The target was a YjbQ family protein from Eubacteriales: MPSFDFSIETQQGEWVNVSDKVRTAAALSRIEDGLCVIDCPYLDAAVVISDSDEAQAKSMEREWDGVFKNMPQETAARLKAAMLGGAKTILIEHGKLFLRREQAVYLCEFGQAQERMLFIKVVGS

The starting binder was a nanobody (VHH): QVQLVESGGGLVQAGGSLRLSCAASGRTFSRLSYGWFRQAPGKEREFVAAIGWSGISIYYADSVKGRFTISRDNAKNTVYLQMNSLKPEDTAVYYCAAKDPRGPLRKIENYAYWGQGTQVTVSS

Backbone model:
Amino acid sequence: MPSFDFSIETQQGEWVNVSDKVRTAAALSRIEDGLCVIDCPYLDAAVVISDSDEAQAKSMEREWDGVFKNMPQETAARLKAAMLGGAKTILIEHGKLFLRREQAVYLCEFGQAQERMLFIKVVGS
Amino acid sequence: QVQLVESGGGLVQAGGSLRLSCAASGRTFSRLSYGWFRQAPGKEREFVAAIGWSGISIYYADSVKGRFTISRDNAKNTVYLQMNSLKPEDTAVYYCAAKDPRGPLRKIENYAYWGQGTQVTVSS
């Protein structure tokens, strides 16, 4: 069962497009049919599948600001991460990810600038 | 617990090469990330290279990029540091270290397990 870890340098509040790492892991796995699991196991970061246009993907954050404005930053970060989730699963069919060209995978940093580890496991069917 | 034992150090002339080995004992080799650190006399221990749990994420200190190569062999429970084009300023005790894969690779404080070190001396 192929497993991958990637080190991602983040800035506070950044949505880092990690789609190239997901595609790399899927390709290196050589799995034709199965599941690609993407995991960022931190209380204040998330993995999101959203618009491949980064400006559109990031614009969703402005819609949230009112929801979290009256709480400490640490609490808001953890709630955002919990709501969005730390893991996503994408199907692999005929050696291709079920990721549309209008979609991208993001690592969302809700804490301070730091090194985050992104884990990917590919499971064949 | 994991125990780490370095070997392969010694005296070498500038421009030469050495290969350091870090033998890990215990059942957890493949579940860990590894790094090499070094300490010259009178200096703080500094990061040299790290390799992630899967072997995909590899990082080097700027001072060694292009000259040093870290690798891991899960079948032999061994981490290697191939050191080429050695310079006198590479003289130090080299330490192998291991950490939980979920923390940062390049920060010394994230490394929980340490070897005793092997001396590398590069003469001019």
């Amino acid at each position: 069962m192929p497993s991958f870890d990637f080190s991602i340098e983040t800035q506070q509040g950044e949505w880092v497009n990690v789609s190239d790492k997901v595609r790399t892991a899927a390709a290196l796995s050589r799995i034709e049919d199965g599941l690609c699991v993407i995991d960022c196991p931190y209380l204040d970061a998330a993995v999101v599948i959203s618009d491949s246009d980064e400006a559109q993907a990031k614009s969703m954050e402005r819609e949230w600001d009112g929801v979290f404005k009256n709480m400490p930053q640490e609490t808001a970060a953890r709630l955002k991460a919990a709501m969005l989730g730390g893991a996503k699963t994408i199907l692999i069919e005929h050696g291709k990810l079920f990721l549309r060209r209008e979609q991208a995978v993001y690592l969302c940093e809700f804490g301070q600038a730091q090194e985050r580890m992104l884990f990917i496991k590919v499971v064949g069917s | 617990q994991v125990q780490l034992v370095e070997s392969g150090g010694g005296l070498v002339q500038a421009g030469g090469s050495l290969r350091l080995s870090c033998a890990a004992s215990g059942r957890t080799f493949s579940r860990l990330s590894y790094g090499w650190f070094r300490q010259a006399p009178g200096k703080e221990r500094e990061f040299v290279a790290a390799i992630g749990w899967s072997g995909i994420s590899i990082y080097y200190a700027d001072s060694v990029k292009g000259r040093f190569t870290i690798s891991r062999d899960n079948a032999k429970n061994t981490v290697y540091l191939q050191m080429n084009s050695l310079k006198p300023e590479d003289t130090a005790v080299y330490y192998c270290a291991a950490k939980d894969p979920r923390g940062p690779l390049r920060k010394i404080e994230n490394y929980a397990y340490w070897g005793q070190g092997t001396q590398v001396t590069v003469s001019s």

Nothing was measured in the laboratory; all structures and effects on binding are a model's predictions.

The first design, S33D+I56F, was predicted to bind worse than the starting nanobody, which remained the reference, meaning the best design so far. With residues numbered sequentially along each chain, these replacements put an acid in CDR1 and an aromatic ring in CDR2. Neither nanobody could be placed reliably on the target, so contacts could not explain the decline.

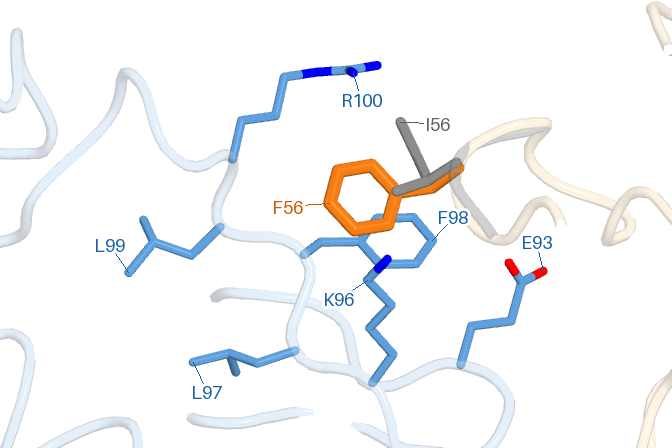
I56F, with the old binder laid onto the new pose, showing the old side chain in gray, the new one in orange and target residues including Leu97, Phe98 and Leu99 in blue. Throughout, dashed lines are the polar contacts of just the one model drawn; the text counts only contacts that most of the models share.

P104R, in CDR3, was also predicted to diminish binding. It exchanged a rigid proline for a long, positively charged arginine, but the binding mode stayed uncertain and offered no explanation. The starting sequence was kept.

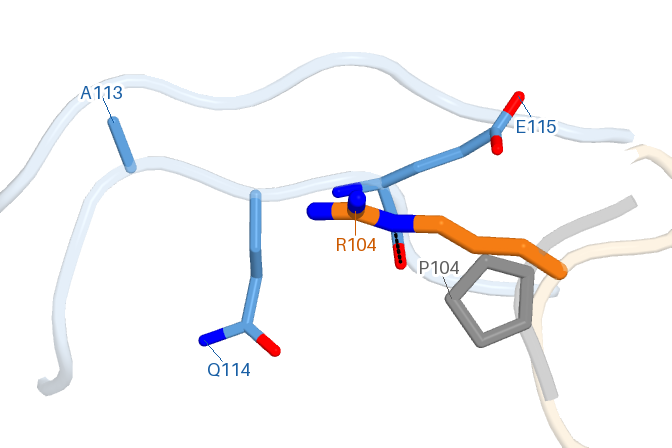
P104R beside target Ala113, Gln114 and Glu115.

The CDR2 combination W53M+I56W+Y59H was predicted to boost binding greatly and became the reference. A well-defined complex now emerged, with CDR2 against the target's N-terminal strand. The backbones of binder Met53 and Trp56 hydrogen-bonded to target Asp5. The flexible methionine lay against target Phe119, and the broad tryptophan ring covered target Phe4, Asp5 and the helix residue Leu28, a largely hydrophobic surface. Binder His59 only grazed target Ser7 and Glu115. Because the replacements arrived together, none could be credited alone.

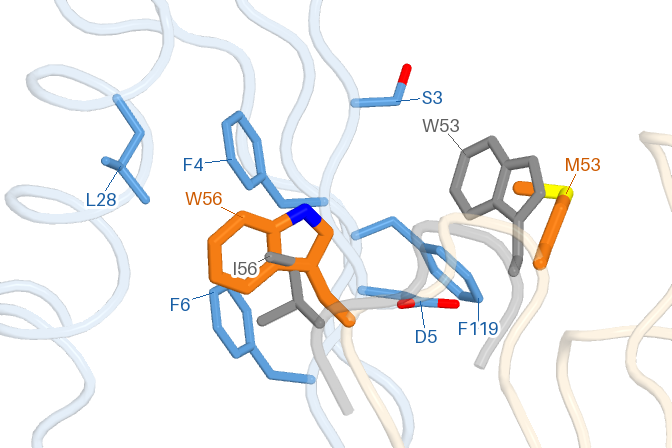
I56W and W53M among target Phe4, Asp5, Leu28 and Phe119.

With G55L+P101Y+P104V, the nanobody was predicted to bind far worse, and the reference stood. Binder Gly55 had lightly brushed target Asp5, while Pro101 and Pro104 in CDR3 had rested on target Phe119 and Glu115, respectively. The variant had no dependable placement. Glycine permits unusual backbone angles and proline restricts them, so replacing these residues may have reshaped either loop.

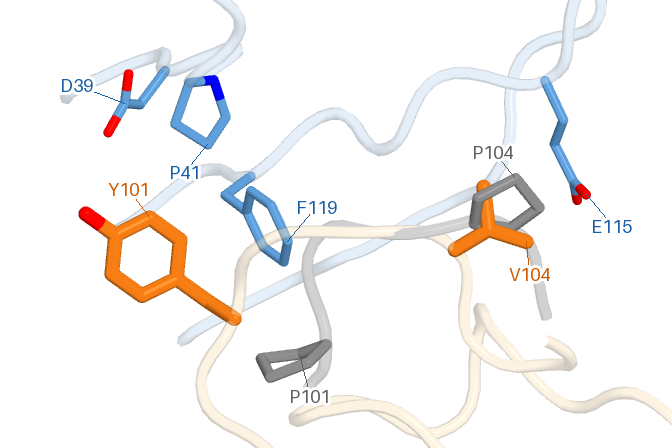
P101Y and P104V near target Pro41, Glu115 and Phe119.

W56V+H59Y was predicted to diminish binding and was dropped. Binder Val56 touched target Phe4 and Phe6 but lacked the tryptophan's contacts with Leu28 and Asp5. The restored Tyr59 leaned on target Ser7 and hydrogen-bonded to its backbone. Nearby, binder Ser54 lost contact with target Ser3, and binder Ser57 traded its backbone hydrogen bonds with Asp5 for a side-chain bond. The gains at position 59 apparently did not offset a looser fit along the strand.

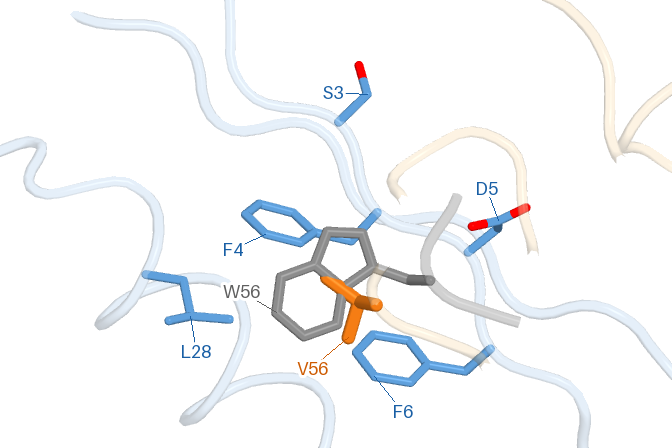
W56V with target Phe4, Asp5, Phe6 and Leu28.

Next came G52V+P104L+L105I, which was predicted to bind much worse than the reference. Binder Gly52 had sat just within reach of target Asp5, Pro104 against target Glu115, and Leu105 against target Met117. No clear binding mode survived. Valine and isoleucine branch close to the backbone and may have crowded the loops, although losing the proline could also have mattered.

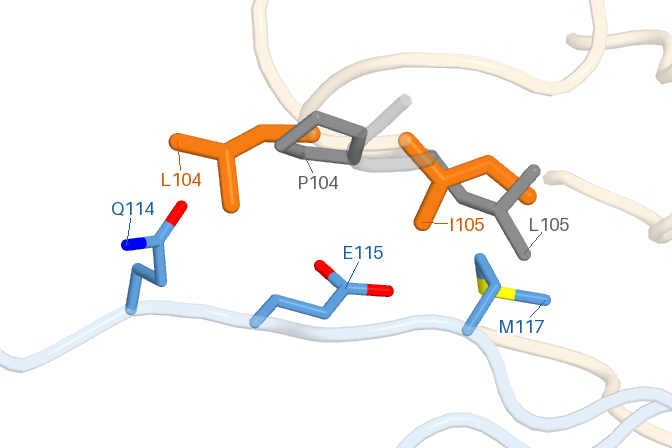
P104L and L105I, laid onto the earlier design's pose, near target Gln114, Glu115 and Met117.

M53S+S57N+P104T was predicted to diminish binding sharply and was discarded. In the reference, binder Ser57 paired backbone to backbone with target Asp5, touched Phe6 and used its hydroxyl to reach the backbone of Ser7. Asparagine needed more room there, while serine at position 53 offered little to replace the methionine against target Phe119, and threonine removed the proline beside target Glu115. Any of these might have contributed, since the new complex was too uncertain to interpret.

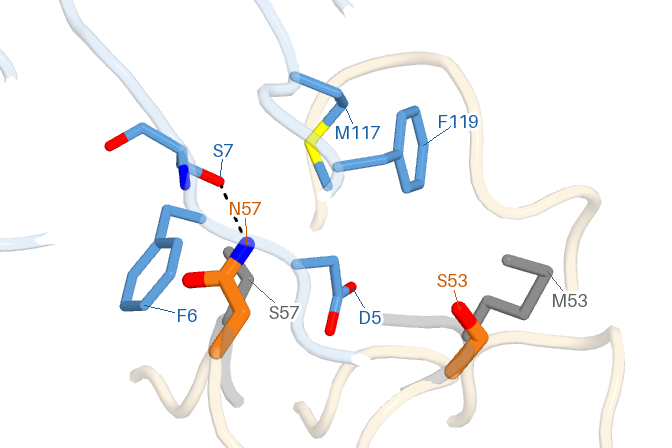
S57N and M53S with target Asp5, Phe6, Ser7 and Phe119.

The design carrying S54G+L105T was predicted to bind far better and became the reference. Binder Gly54 gave up the serine's packing along target Ser3, Phe4 and Asp5 but kept its backbone hydrogen bond to Asp5, and neighboring Gly55 gained one. In CDR3, the leucine's contact with target Met117 gave way to hydrogen bonds from the backbone and hydroxyl of Thr105 to target Glu115, while binder Pro104 lost its contact with that glutamate. Carboxylates are good hydrogen-bond acceptors, so supplying both acids with donors plausibly outweighed the lost packing. The share due to each replacement was not isolated.

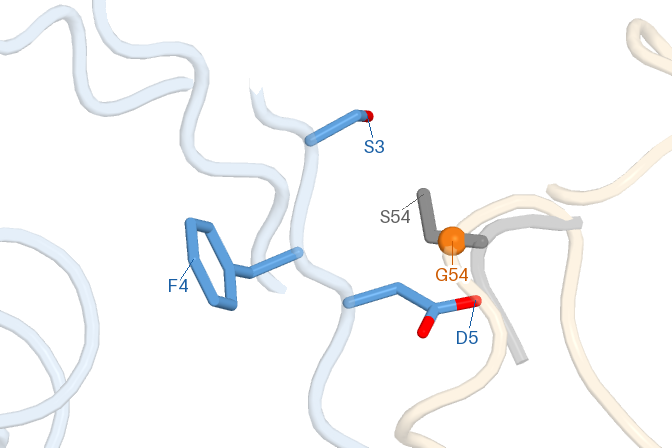
S54G alongside target Ser3, Phe4 and Asp5.

Against this reference, S57G+P101E was predicted to diminish binding severely. Binder Ser57 had been hydrogen-bonded and packed against target Asp5, and Pro101 had lain on target Phe119; the variant could not be positioned with confidence. Glycine may have made the paired stretch of CDR2 too flexible, and a charged glutamate was probably a poor substitute for proline against an aromatic ring.

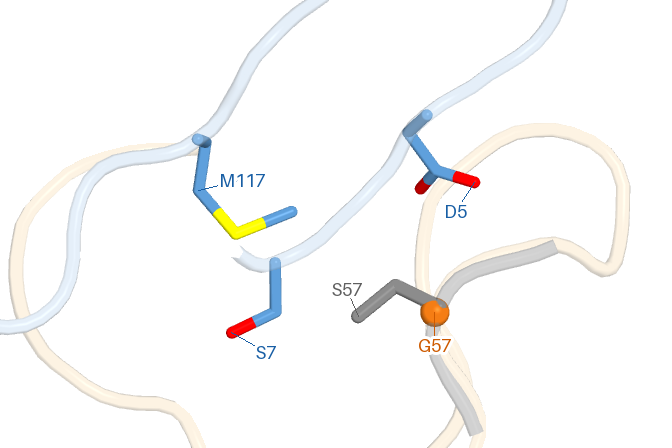
S57G, laid onto the earlier design's pose, with target Asp5, Ser7 and Met117.

The single replacement W56N was predicted to make the nanobody bind worse, so Trp56 stayed. In the reference, its ring spanned target Phe4, Phe6 and Leu28. Asparagine kept the Phe4 contact and the backbone bond to target Asp5, and even added a side-chain bond to that residue's backbone, but it reached neither Phe6 nor Leu28. This suggested that covering the hydrophobic patch was worth more than an extra polar contact.

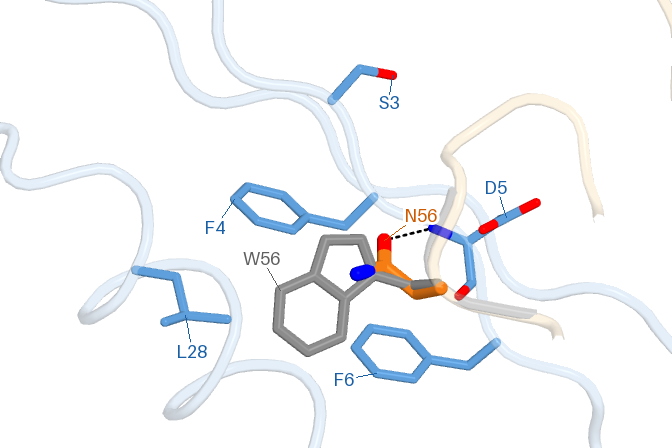
W56N facing target Phe4, Asp5, Phe6 and Leu28.

G55K+S57R+P101L was predicted to bind far worse and was not carried forward. Binder Gly55 and Ser57 had both engaged target Asp5 through their backbones, and Pro101 had met target Phe119. Positive charges might seem natural partners for an aspartate, yet the variant had no reliable pose. The long side chains may have obstructed the close approach of the backbone, with the loss of proline a possible further cost.

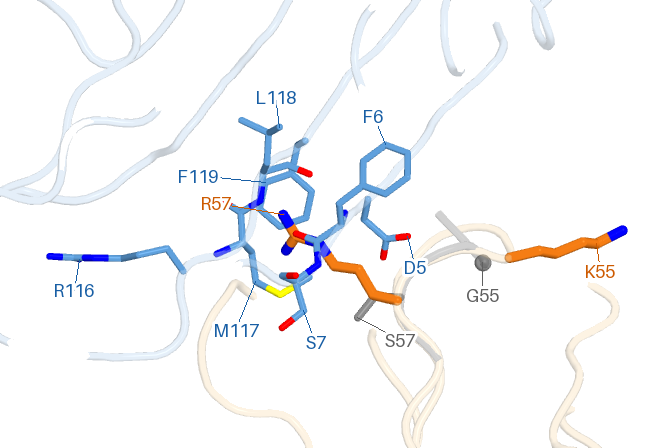
S57R and G55K, laid onto the earlier design's pose, near target Asp5, Ser7, Met117 and Phe119.

G55N+S57T+T105S was likewise predicted to diminish binding greatly, leaving the reference unchanged. The original binder residues had hydrogen-bonded to target Asp5, from positions 55 and 57, and to target Glu115, from position 105. All the new residues could form such bonds in principle, but no trustworthy arrangement was found. Polarity alone was apparently not enough.

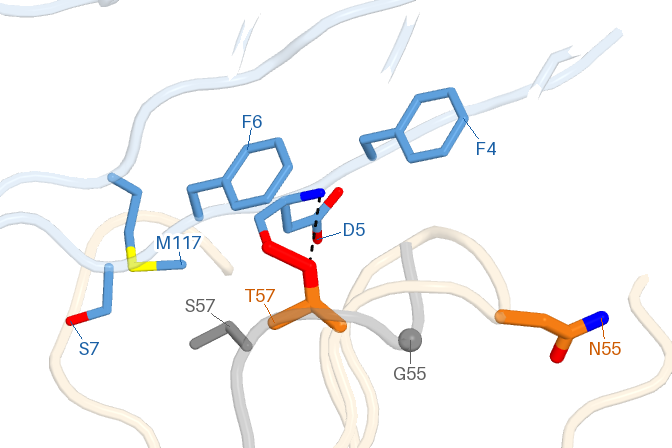
S57T and G55N beside target Phe4, Asp5, Phe6 and Ser7.

On its own, S57T was predicted to diminish binding, and serine was retained. Binder Thr57 preserved the backbone bonds to target Asp5, added side-chain bonds to the backbone of Asp5, Phe6 and Ser7, and touched target Met117. Binder Thr105 also gained packing against target Glu115. These richer contacts did not explain the decline. The loss was smaller than in the preceding design, which suggested that G55N, T105S or both had done additional harm there.

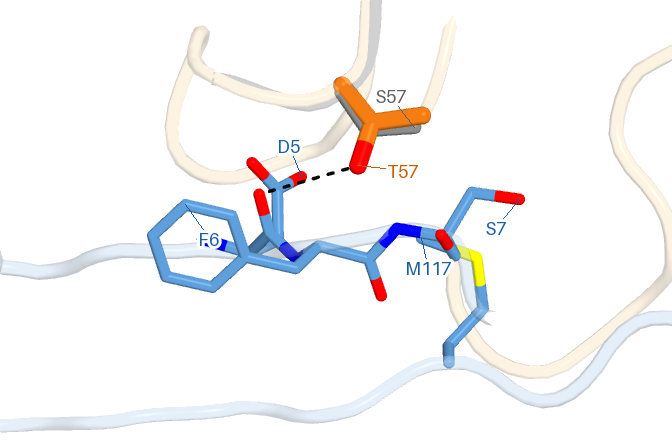
S57T with target Asp5, Phe6, Ser7 and Met117.

G54Y was predicted to boost binding, and this design became the reference. Binder Tyr54 kept the backbone bond to target Asp5, laid its ring against target Ser3, Phe4, Asp5 and Phe119, and hydrogen-bonded through its hydroxyl to target Lys121. Binder Trp56 also settled against Asp5. Tyrosine probably helped by bridging the target's N-terminal and C-terminal strands. The earlier gain with S54G+L105T therefore had not meant that position 54 needed to be small.

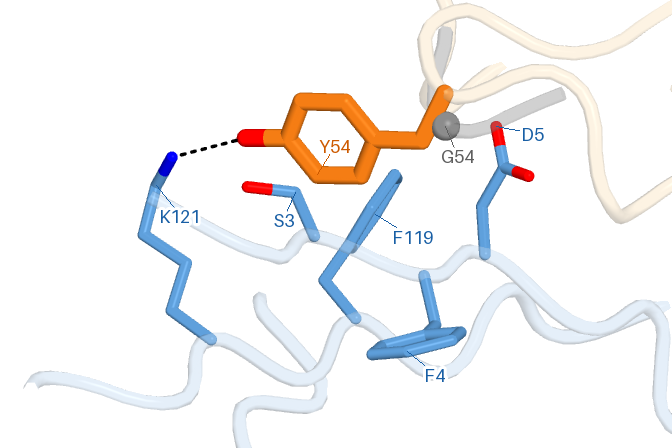
G54Y among target Ser3, Phe4, Asp5, Phe119 and Lys121.

With Y54K, the nanobody was predicted to bind much worse, so the tyrosine stayed. Lysine still lay along target Ser3, Phe4 and Asp5 and kept the backbone bond, but the contacts with target Phe119 and Lys121 disappeared, as did the packing of binder Trp56 on Asp5. Losing the bridge between strands was a likely cause, perhaps compounded by bringing a positive charge toward Lys121.

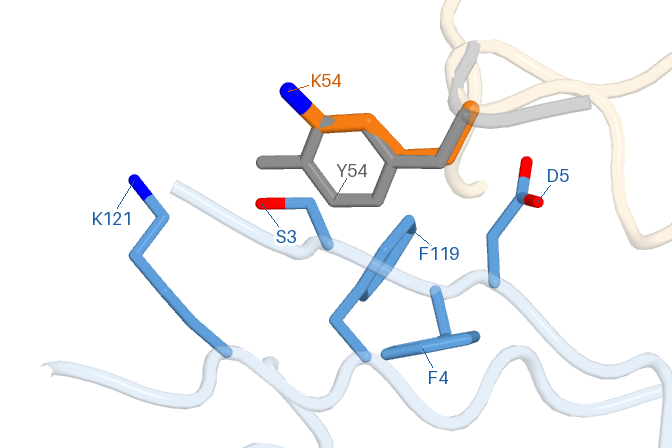
Y54K with target Ser3, Phe4, Asp5, Phe119 and Lys121.

Y54F+T105D was predicted to diminish binding and was set aside. Binder Phe54 reproduced the tyrosine's packing but had no hydroxyl for target Lys121. Binder Asp105 lost the threonine's hydrogen bonds to target Glu115 and placed a negative charge beside that acid. Elsewhere, binder Pro104 regained contact with Glu115, and Trp56 lost contact with target Phe6. Both the missing bonds and charge repulsion were plausible costs, but their effects could not be separated.

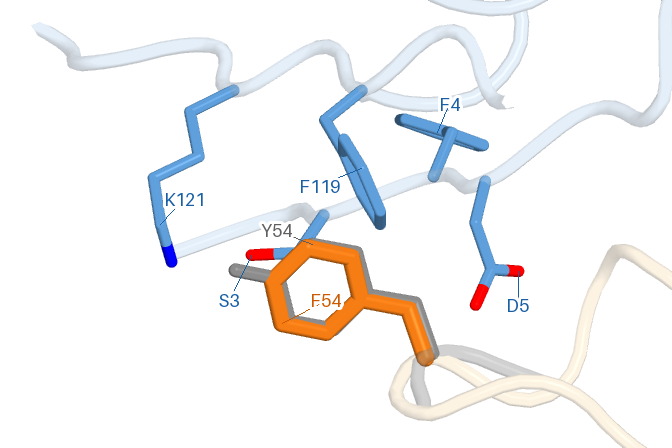
Y54F beside target Ser3, Phe4, Asp5, Phe119 and Lys121.

The best design overall carried W53M+S54Y+I56W+Y59H+L105T relative to the start. It had a confidently modelled interface and was predicted to bind far better than the starting nanobody.

Its sequence was: QVQLVESGGGLVQAGGSLRLSCAASGRTFSRLSYGWFRQAPGKEREFVAAIGMYGWSIHYADSVKGRFTISRDNAKNTVYLQMNSLKPEDTAVYYCAAKDPRGPTRKIENYAYWGQGTQVTVSS

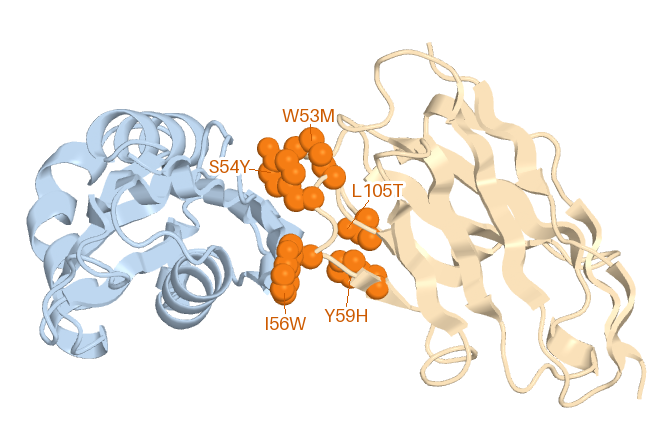
The whole final complex, with the target in pale blue, the binder in pale orange and the side chains that differ from the start as orange spheres.

The predictions favored a binder whose CDR2 backbone, from position 53 through 57, hydrogen-bonded to target Asp5 while its side chains covered the surrounding surface. This meant a large aromatic residue, Trp56, over target Phe4, Phe6 and Leu28, and a ring with a polar tip, Tyr54, reaching target Phe119 and Lys121. Binder Met53 added nonpolar contact with Phe119, and positions 55 and 57 stayed small, with serine preferred even to threonine at 57. In CDR3, Pro101 rested on target Phe119, and Thr105 gave target Glu115 a neutral hydrogen-bond donor. Binder Arg102 lay against target Pro41 and Phe119 and bonded through its backbone to Tyr42, although it was never varied.

The predictions argued against shrinking binder Trp56, putting lysine at position 54 or replacing Ser57. Designs that placed an acid beside target Glu115, or replaced binder Gly52, Gly55, Pro101 or Pro104, also fared worse, though mostly in combinations that left the cause uncertain. The favored pattern kept those glycines and prolines, offered neutral donors to the target's acids and set aromatic side chains on its hydrophobic patches.